# Side-chain changes in a minibinder against a putative dienelactone hydrolase

The site on this putative dienelactone hydrolase from Alphaproteobacteria mixes aromatic and proline rings with charged side chains and exposed backbone. A binder must cover the nonpolar surface while offering hydrogen-bond partners to the polar groups it takes out of water.

Target sequence: MLVRSIALTLLLAGCVTHPLAPTPHAPLAWRPVELFDTTRQRPVPVVLYGAARARRPKPLAIISHGYGGHSTDYTFIASALARRGYIVASIEHLERSGDPRMANSGNLVELRRPVWQIGADSIGFVISELRRRGLADHTRVVLVGHSNGGDMTMLFSSQHRGDVQAAFSLDHRRMPVPRTARPRICSARSNDYAADPGVLPVAAERDALGMVMAEVPVKHNDMLDSASPQQQQAILEVLAACLDGHLVKQHS

Starting 66-residue minibinder: MEEKKEVIYKGKEYILSSFKYHGKKILAVRPADTSPSSDRNYIVPPEQRKLPPEEILKIVEEAMKE

Modelled complex:
């Protein structure tokens, strides 16, 4: 008697849970580290997630928060990356006296580039420093950036293509993505804001380069730990699609 | 300043610490016999911070198994 056991039996077969179930909001091992970039005389605080003792350096994921945000705002992403074997470094991008101002009008790409450059230089410093400490495998680096942190992530990726396997933004809007297949370029797009003209490629170019870009039912400013489990899952599905493609070392 | 709460869960003592990190309010949880700098210090996601301590500790123990 199997026919309406279909619902019961198929649901029992479906009891093999798919990886698409929302990630539990599990507490995540964390370690704040106060790095200092002597070349720039600049503090670079980071939170390391998934930095449990390892026998060898791990793949590195770097998270950059949006303007006015914090290194502790994206633990749902850090948890997903840590489960994939990454050491995760979430940078606290400090605003310091004398830094370039965050322009709100005019040619934003030109006027904000100095702000993004500070962040991009901190990304590069963290890659180098965690390599030097034997924690990170610098040939397997992925970047994640939200909003303004996504702009600096795309700037870094365009300047240092050989250092990054993939760059993933949470709804960056201003900095044009590098038009590259390597690093792979990915983005979760909000349902309430559009990218500026020229930031994203047209569909044909996106497809030709193997980019992963998807709209998610999440507002720009809600792409944080405070999002609902369903909203977080939608973002994590785009991230998984980005990372499940073949990532190669950037040397060859 | 850090505010600490000692909680016994399944016969083990834990420390729940509430403090600010770069201006952001944080709840961290560790076994009392570990240091805050060890890899057994866990940050609690914001949505879980309003749970009763016993529920937080249940979730933290599961995270420690992974």
């Amino acid at each position: 008697m199997l026919v309406r056991s279909i619902a019961l039996t198929l649901l029992l077969a479906g009891c093999v849970t798919h990886p698409l179930a929302p990630t539990p909001h599990a507490p995540l091992a964390w370690r704040p580290v106060e790095l200092f970039d002597t070349t720039r005389q600049r503090p670079v605080p980071v939170v390391l997630y998934g930095a449990a003792r390892a026998r060898r350096p791990k793949p590195l994921a770097i998270i950059s928060h949006g303007y006015g945000g914090h290194s502790t705002d994206y633990t749902f992403i850090a948890s997903a990356l840590a489960r994939r074997g990454y050491i995760v470094a979430s940078i606290e991008h400090l605003e310091r006296s004398g830094d370039p101002r965050m322009a709100n009008s005019g040619n934003l790409v030109e006027l904000r580039r100095p702000v993004w450059q500070i962040g991009a230089d901190s990304i590069g410093f963290v890659i180098s420093e965690l390599r030097r400490r034997g924690l990170a495998d610098h040939t397997r680096v992925v970047l994640v950036g939200h909003s303004n942190g996504g702009d600096m992530t795309m700037l870094f990726s365009s300047q240092h293509r050989g250092d990054v396997q993939a760059a993933f933004s949470l709804d960056h809007r201003r900095m044009p993505v590098p038009r590259t297949a390597r690093p792979r370029i990915c983005s979760a797009r909000s349902n309430d804001y559009a990218a500026d003209p020229g930031v994203l490629p047209v569909a044909a170019e996106r497809d030709a380069l193997g980019m992963v870009m998807a709209e998610v039912p999440v507002k720009h400013n809600d792409m944080l730990d405070s999002a609902s489990p369903q909203q977080q899952q939608a973002i994590l599905e785009v991230l998984a699609a980005c990372l499940d493609g073949h990532l190669v070392k950037q040397h060859s | 300043m850090e505010e600490k709460k000692e909680v016994i869960y399944k016969g083990k003592e834990y420390i729940l610490s509430s403090f600010k990190y770069h201006g952001k309010k944080i709840l961290a949880v560790r076994p009392a016999d570990t240091s805050p700098s060890s890899d057994r210090n866990y940050i609690v996601p914001p949505e879980q911070r309003k749970l009763p301590p016993e529920e937080i500790l249940k979730i933290v123990e599961e995270a420690m198994k992974e």

All structures and binding outcomes here are computed predictions, not measurements.

Initially, binder F19, Y21, I26, A28 and I43 gather around target W30. Binder N41 and I43 form backbone hydrogen bonds with target W30 and L28, respectively, while binder Y42, P45, I59 and V60 cover target P27. Each design mutates the parent, the best binder so far.

## D39I, P46Y and I59Q

Predicted affinity after D39I, P46Y and I59Q stands about level with that of the parent, which is retained. Binder I39 rests on target A52, which the aspartate only grazes, while Y46 gives up a marginal contact with target D225. Binder Q59 still meets target P27, suggesting that a polar side chain is tolerated there.

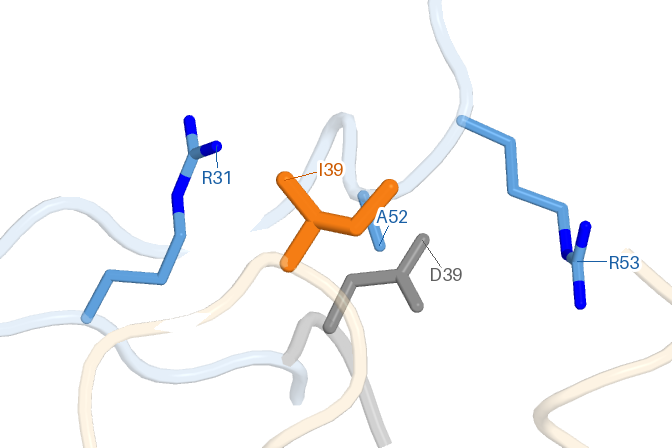
D39I is shown near target R31, A52 and R53, with the old side chain gray, the new one orange and target residues blue. The close-ups each come from a single predicted structure, whose polar contacts are dashed; some don't hold up in repeat predictions, and the text doesn't count them.

## I59L

Relative to the parent, I59L gives a far better predicted binder. This helix position touches target P27 with either side chain. Leucine branches farther from the backbone and generally suits helices better, so it may seat more comfortably, but the contacts alone do not explain the gain. I59L is carried forward.

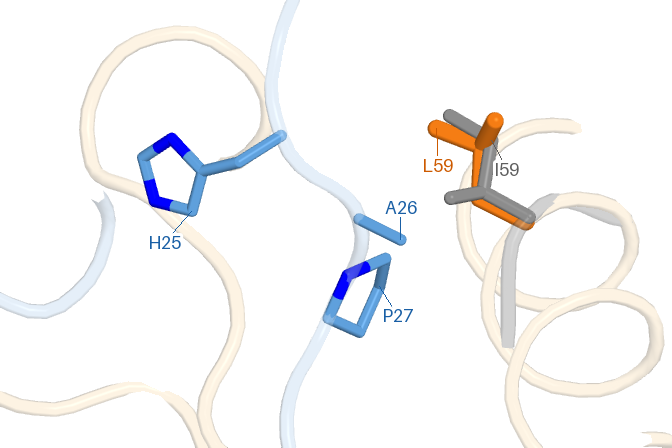
I59L is shown beside target H25, A26 and P27.

## I26W, N41L and A63M

Following I26W, N41L and A63M, the design is expected to bind far less tightly. It has no reliable modelled placement. In the parent, binder I26 lies against target W30 and T72, N41 pairs with target W30, and A63 touches target P27. Larger side chains may crowd these sites, though no single mutation can be blamed.

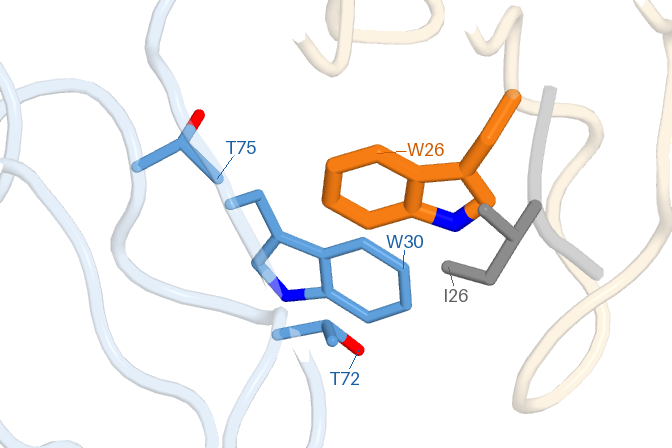
I26W is shown with target W30, T72 and T75.

## F19R, Y21G and Q48M

The prediction is that F19R, Y21G and Q48M greatly weaken binding. The new geometry is uncertain, but the binder loses strand aromatics that cover target W30, P32, V47 and T72, along with the glutamine that bonds to the backbone of target H25. Stripping that nonpolar cover is a plausible cause.

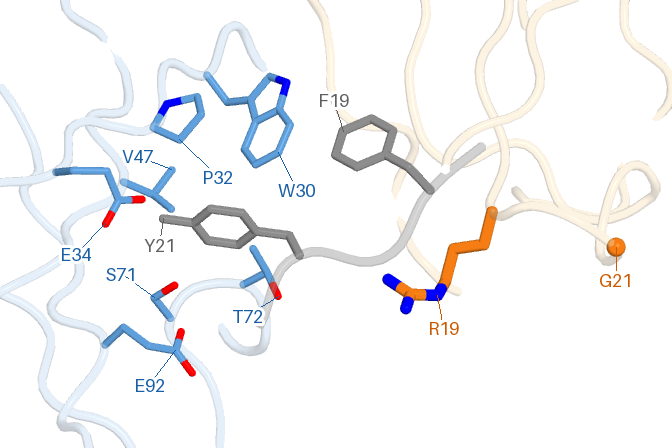
Y21G and F19R are laid onto the parent's pose near target W30, P32 and V47.

## H22R, I26K, N41Q and P45Q

Computed affinity after H22R, I26K, N41Q and P45Q falls far below the parent's. Binder R22 gains a salt bridge to target E92 but loses histidine's contacts with target P45 and H70. Binder Q41 and Q45 add hydrogen bonds, yet positions 26 and 28 leave target W30 and position 45 leaves target P27. The new polar bonds apparently cannot repay the lost packing.

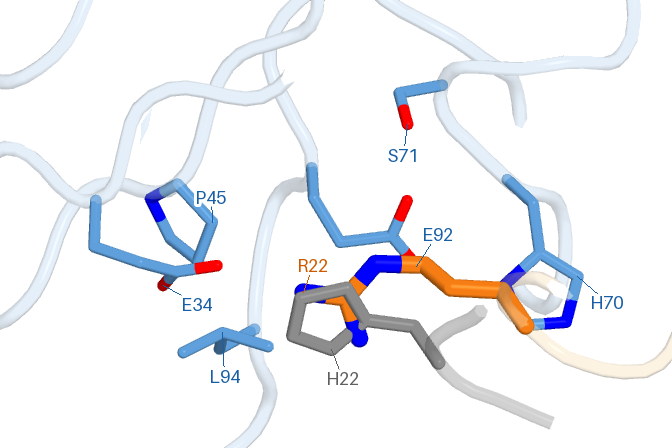
H22R is shown with target P45, H70 and E92.

## I26F, Y42N and Q48I

Together, I26F, Y42N and Q48I make a much poorer predicted binder than the parent. The design cannot be positioned with confidence. Asparagine probably cannot replace the ring of binder Y42 across target P27, L28 and A29. Binder F26 may also crowd target W30, and the I48 side chain cannot hydrogen-bond to target H25.

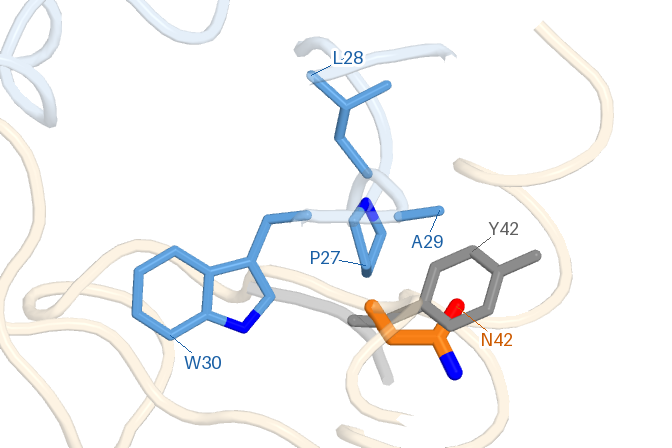
Y42N is laid onto the parent's pose beside target P27, L28 and A29.

## G11N, A28K, N41E and P46A

With G11N, A28K, N41E and P46A, the design is predicted to hold the target much less tightly. Binder K28 and E41 still touch target W30, and E41 adds a hydrogen bond to it. Position 46 loses target D225, while position 11 stays outside the interface. Placing charges beside the indole may carry a desolvation cost, although these mutations are not separated.

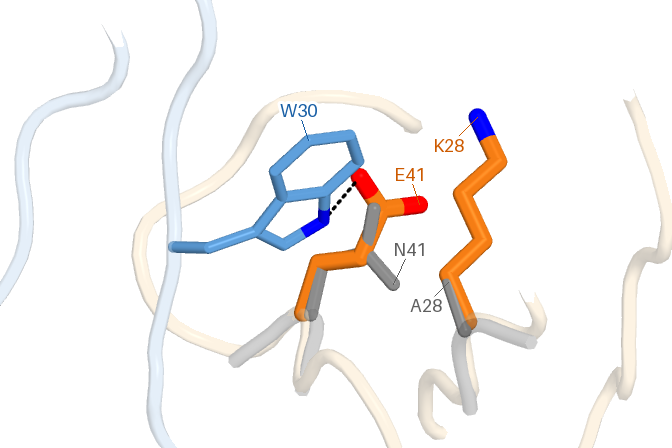
N41E and A28K are shown around target W30.

## I43V

I43V is predicted to weaken binding sharply. Valine in this binder loop keeps the backbone bond to target L28 and the packing against target L28 and W30, but no longer reaches target T72 or T75. Binder A28 and N41 also lose their packing against target W30. Removing one methylene appears to loosen the whole cluster.

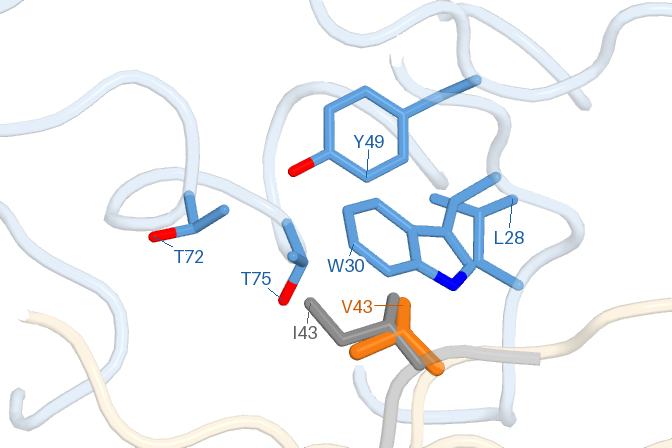
I43V is shown among target L28, W30, T72 and T75.

## H22R, Y42I and V44W

Modelled affinity after H22R, Y42I and V44W stands far below that of the parent. No dependable arrangement emerges. Binder position 42 again loses its ring over target P27, L28 and A29, and arginine replaces the histidine beside target P45 and E92. Either could matter, as could added bulk at position 44, which has no persistent target contact in the parent.

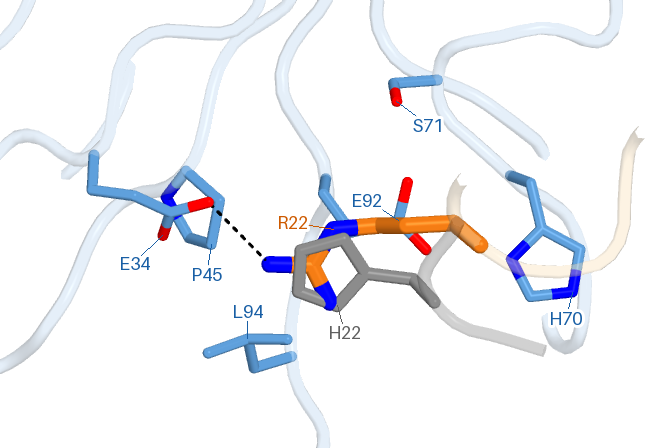
H22R is shown near target E34, P45, H70 and E92.

## H22Y

H22Y yields a predicted binder roughly equivalent to the parent. Tyrosine preserves this loop's packing against target P45 and E92 and its backbone hydrogen bond to target H70. It also reaches target L94 and hydrogen-bonds to target E34. These extra contacts bring no clear benefit, and the parent is retained.

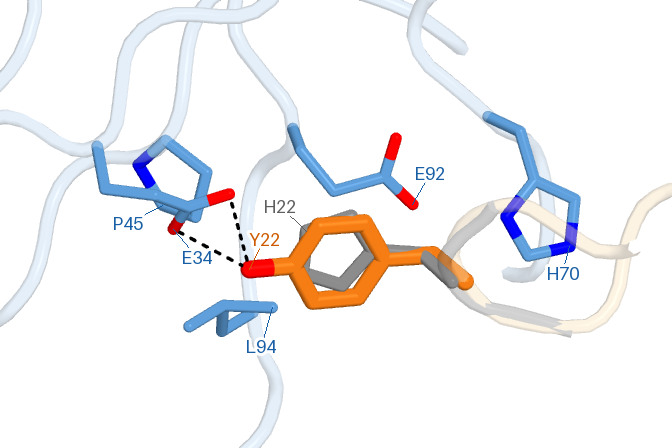
H22Y is shown with target E34, P45, H70, E92 and L94.

## H22T, S37Y, E47L and L59W

Following H22T, S37Y, E47L and L59W, binding is expected to be far looser. The modelled complex is too uncertain to assign contacts. Binder T22 may be too short to span target P45 and E92, and W59 too bulky against target P27. Positions 37 and 47 have little or no target contact in the parent.

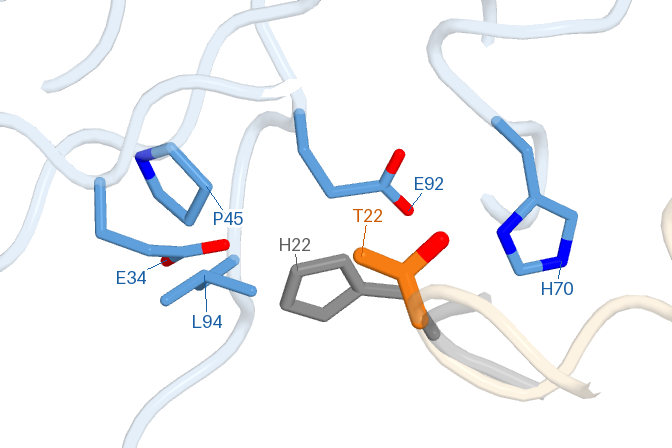
H22T is laid onto the parent's pose near target P45, H70 and E92.

## H22Y, R40Q, E47K and Q48Y

The combination of H22Y, R40Q, E47K and Q48Y is predicted to strengthen binding. Binder Y22 again reaches target E34 and L94. Binder K47 now lies against target H25, Y48 only brushes that histidine and loses glutamine's hydrogen bond, and Q40 makes no lasting contact. Since H22Y alone is neutral, the gain presumably needs at least one of its companions. All four are carried forward.

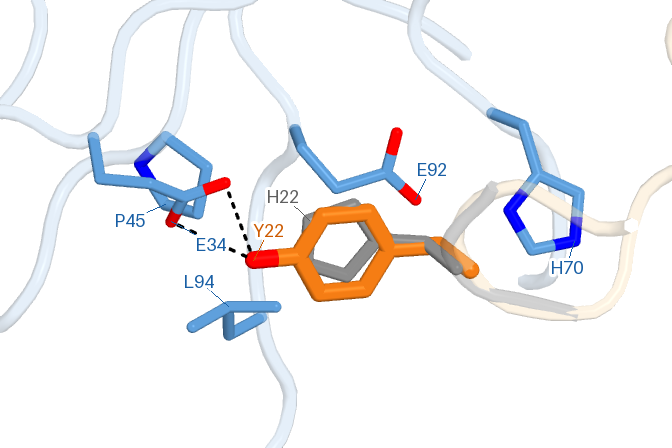
H22Y is shown beside target E34, E92 and L94.

## S17T, A28S and K50D

Predicted affinity after S17T, A28S and K50D rises above the parent's. Binder S28 stays against target W30 and adds a hydrogen bond with little extra bulk. Binder T17 and D50 do not engage the target, but binder K47 now touches target P24 and bonds to the backbone of target S226 and A227. Either set of new bonds could contribute, and all three mutations are carried forward.

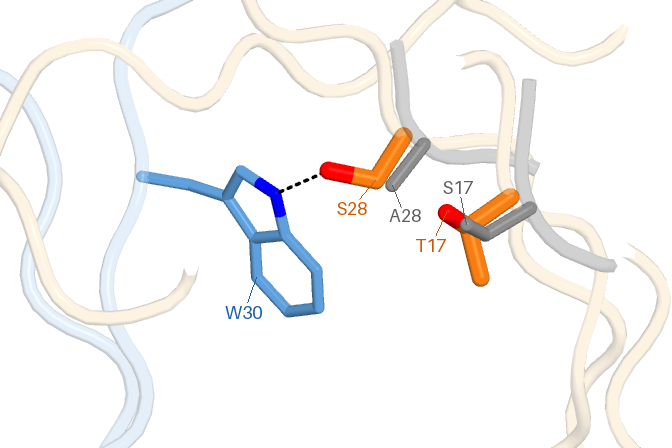
A28S and S17T are shown with target W30.

## E66D

Relative to the parent, E66D gives an approximately equivalent predicted binder. Shortening the binder's terminal side chain removes its salt bridge to target R83, suggesting that this ion pair contributes little. The parent keeps E66.

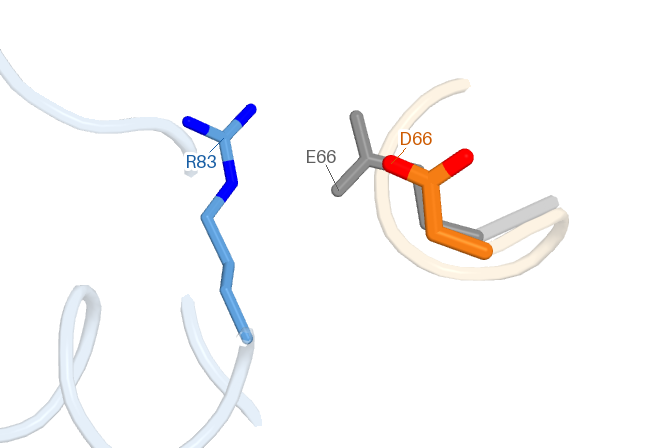
E66D is shown with target R83.

## Y22N, N41E, K47S and Y48M

After Y22N, N41E, K47S and Y48M, the design is expected to bind much less tightly. Binder N22 hydrogen-bonds to target E92 but loses target E34, P45 and L94, while S47 loses the bonds to target S226 and A227. Binder S28 also loses its hydrogen bond to target W30. New packing by binder E41 on target W30, and by M48 along target H25 to P27, apparently does not compensate.

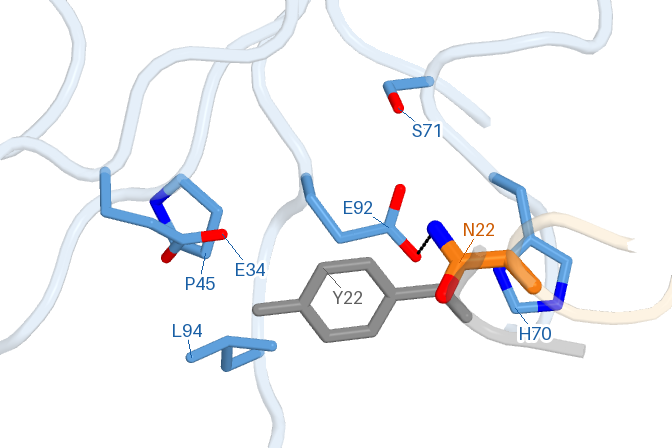
Y22N is shown among target E34, P45, H70, E92 and L94.

## Final design and site preferences

The best design carries S17T, H22Y, A28S, R40Q, E47K, Q48Y, K50D and I59L, and is predicted to bind far better than the starting one.

Final sequence: MEEKKEVIYKGKEYILTSFKYYGKKILSVRPADTSPSSDQNYIVPPKYRDLPPEEILKLVEEAMKE

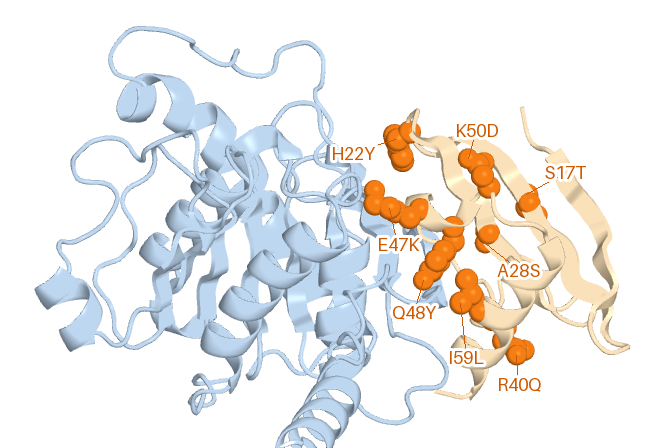
The final complex shows the target in pale blue and the binder in pale orange, with side chains that differ from the start as orange spheres.

The predictions favor closely fitted nonpolar cover over target W30 and P27, held in register by backbone bonds from binder positions 41 and 43. The clearest preferences, each isolated by a single mutation, are isoleucine over valine at 43 and leucine over isoleucine at 59.

Combined mutations suggest, less firmly, that the binder should keep aromatics at 19, 21 and 42, isoleucine at 26, proline at 45 and a small neutral residue at 28. Histidine or tyrosine suits position 22, and lysine at 47 can reach the target backbone, whereas the salt bridge from 66 appears dispensable. The predictions disfavor combinations that remove the aromatic cover or put extra bulk or charge beside target W30, even when new hydrogen bonds form.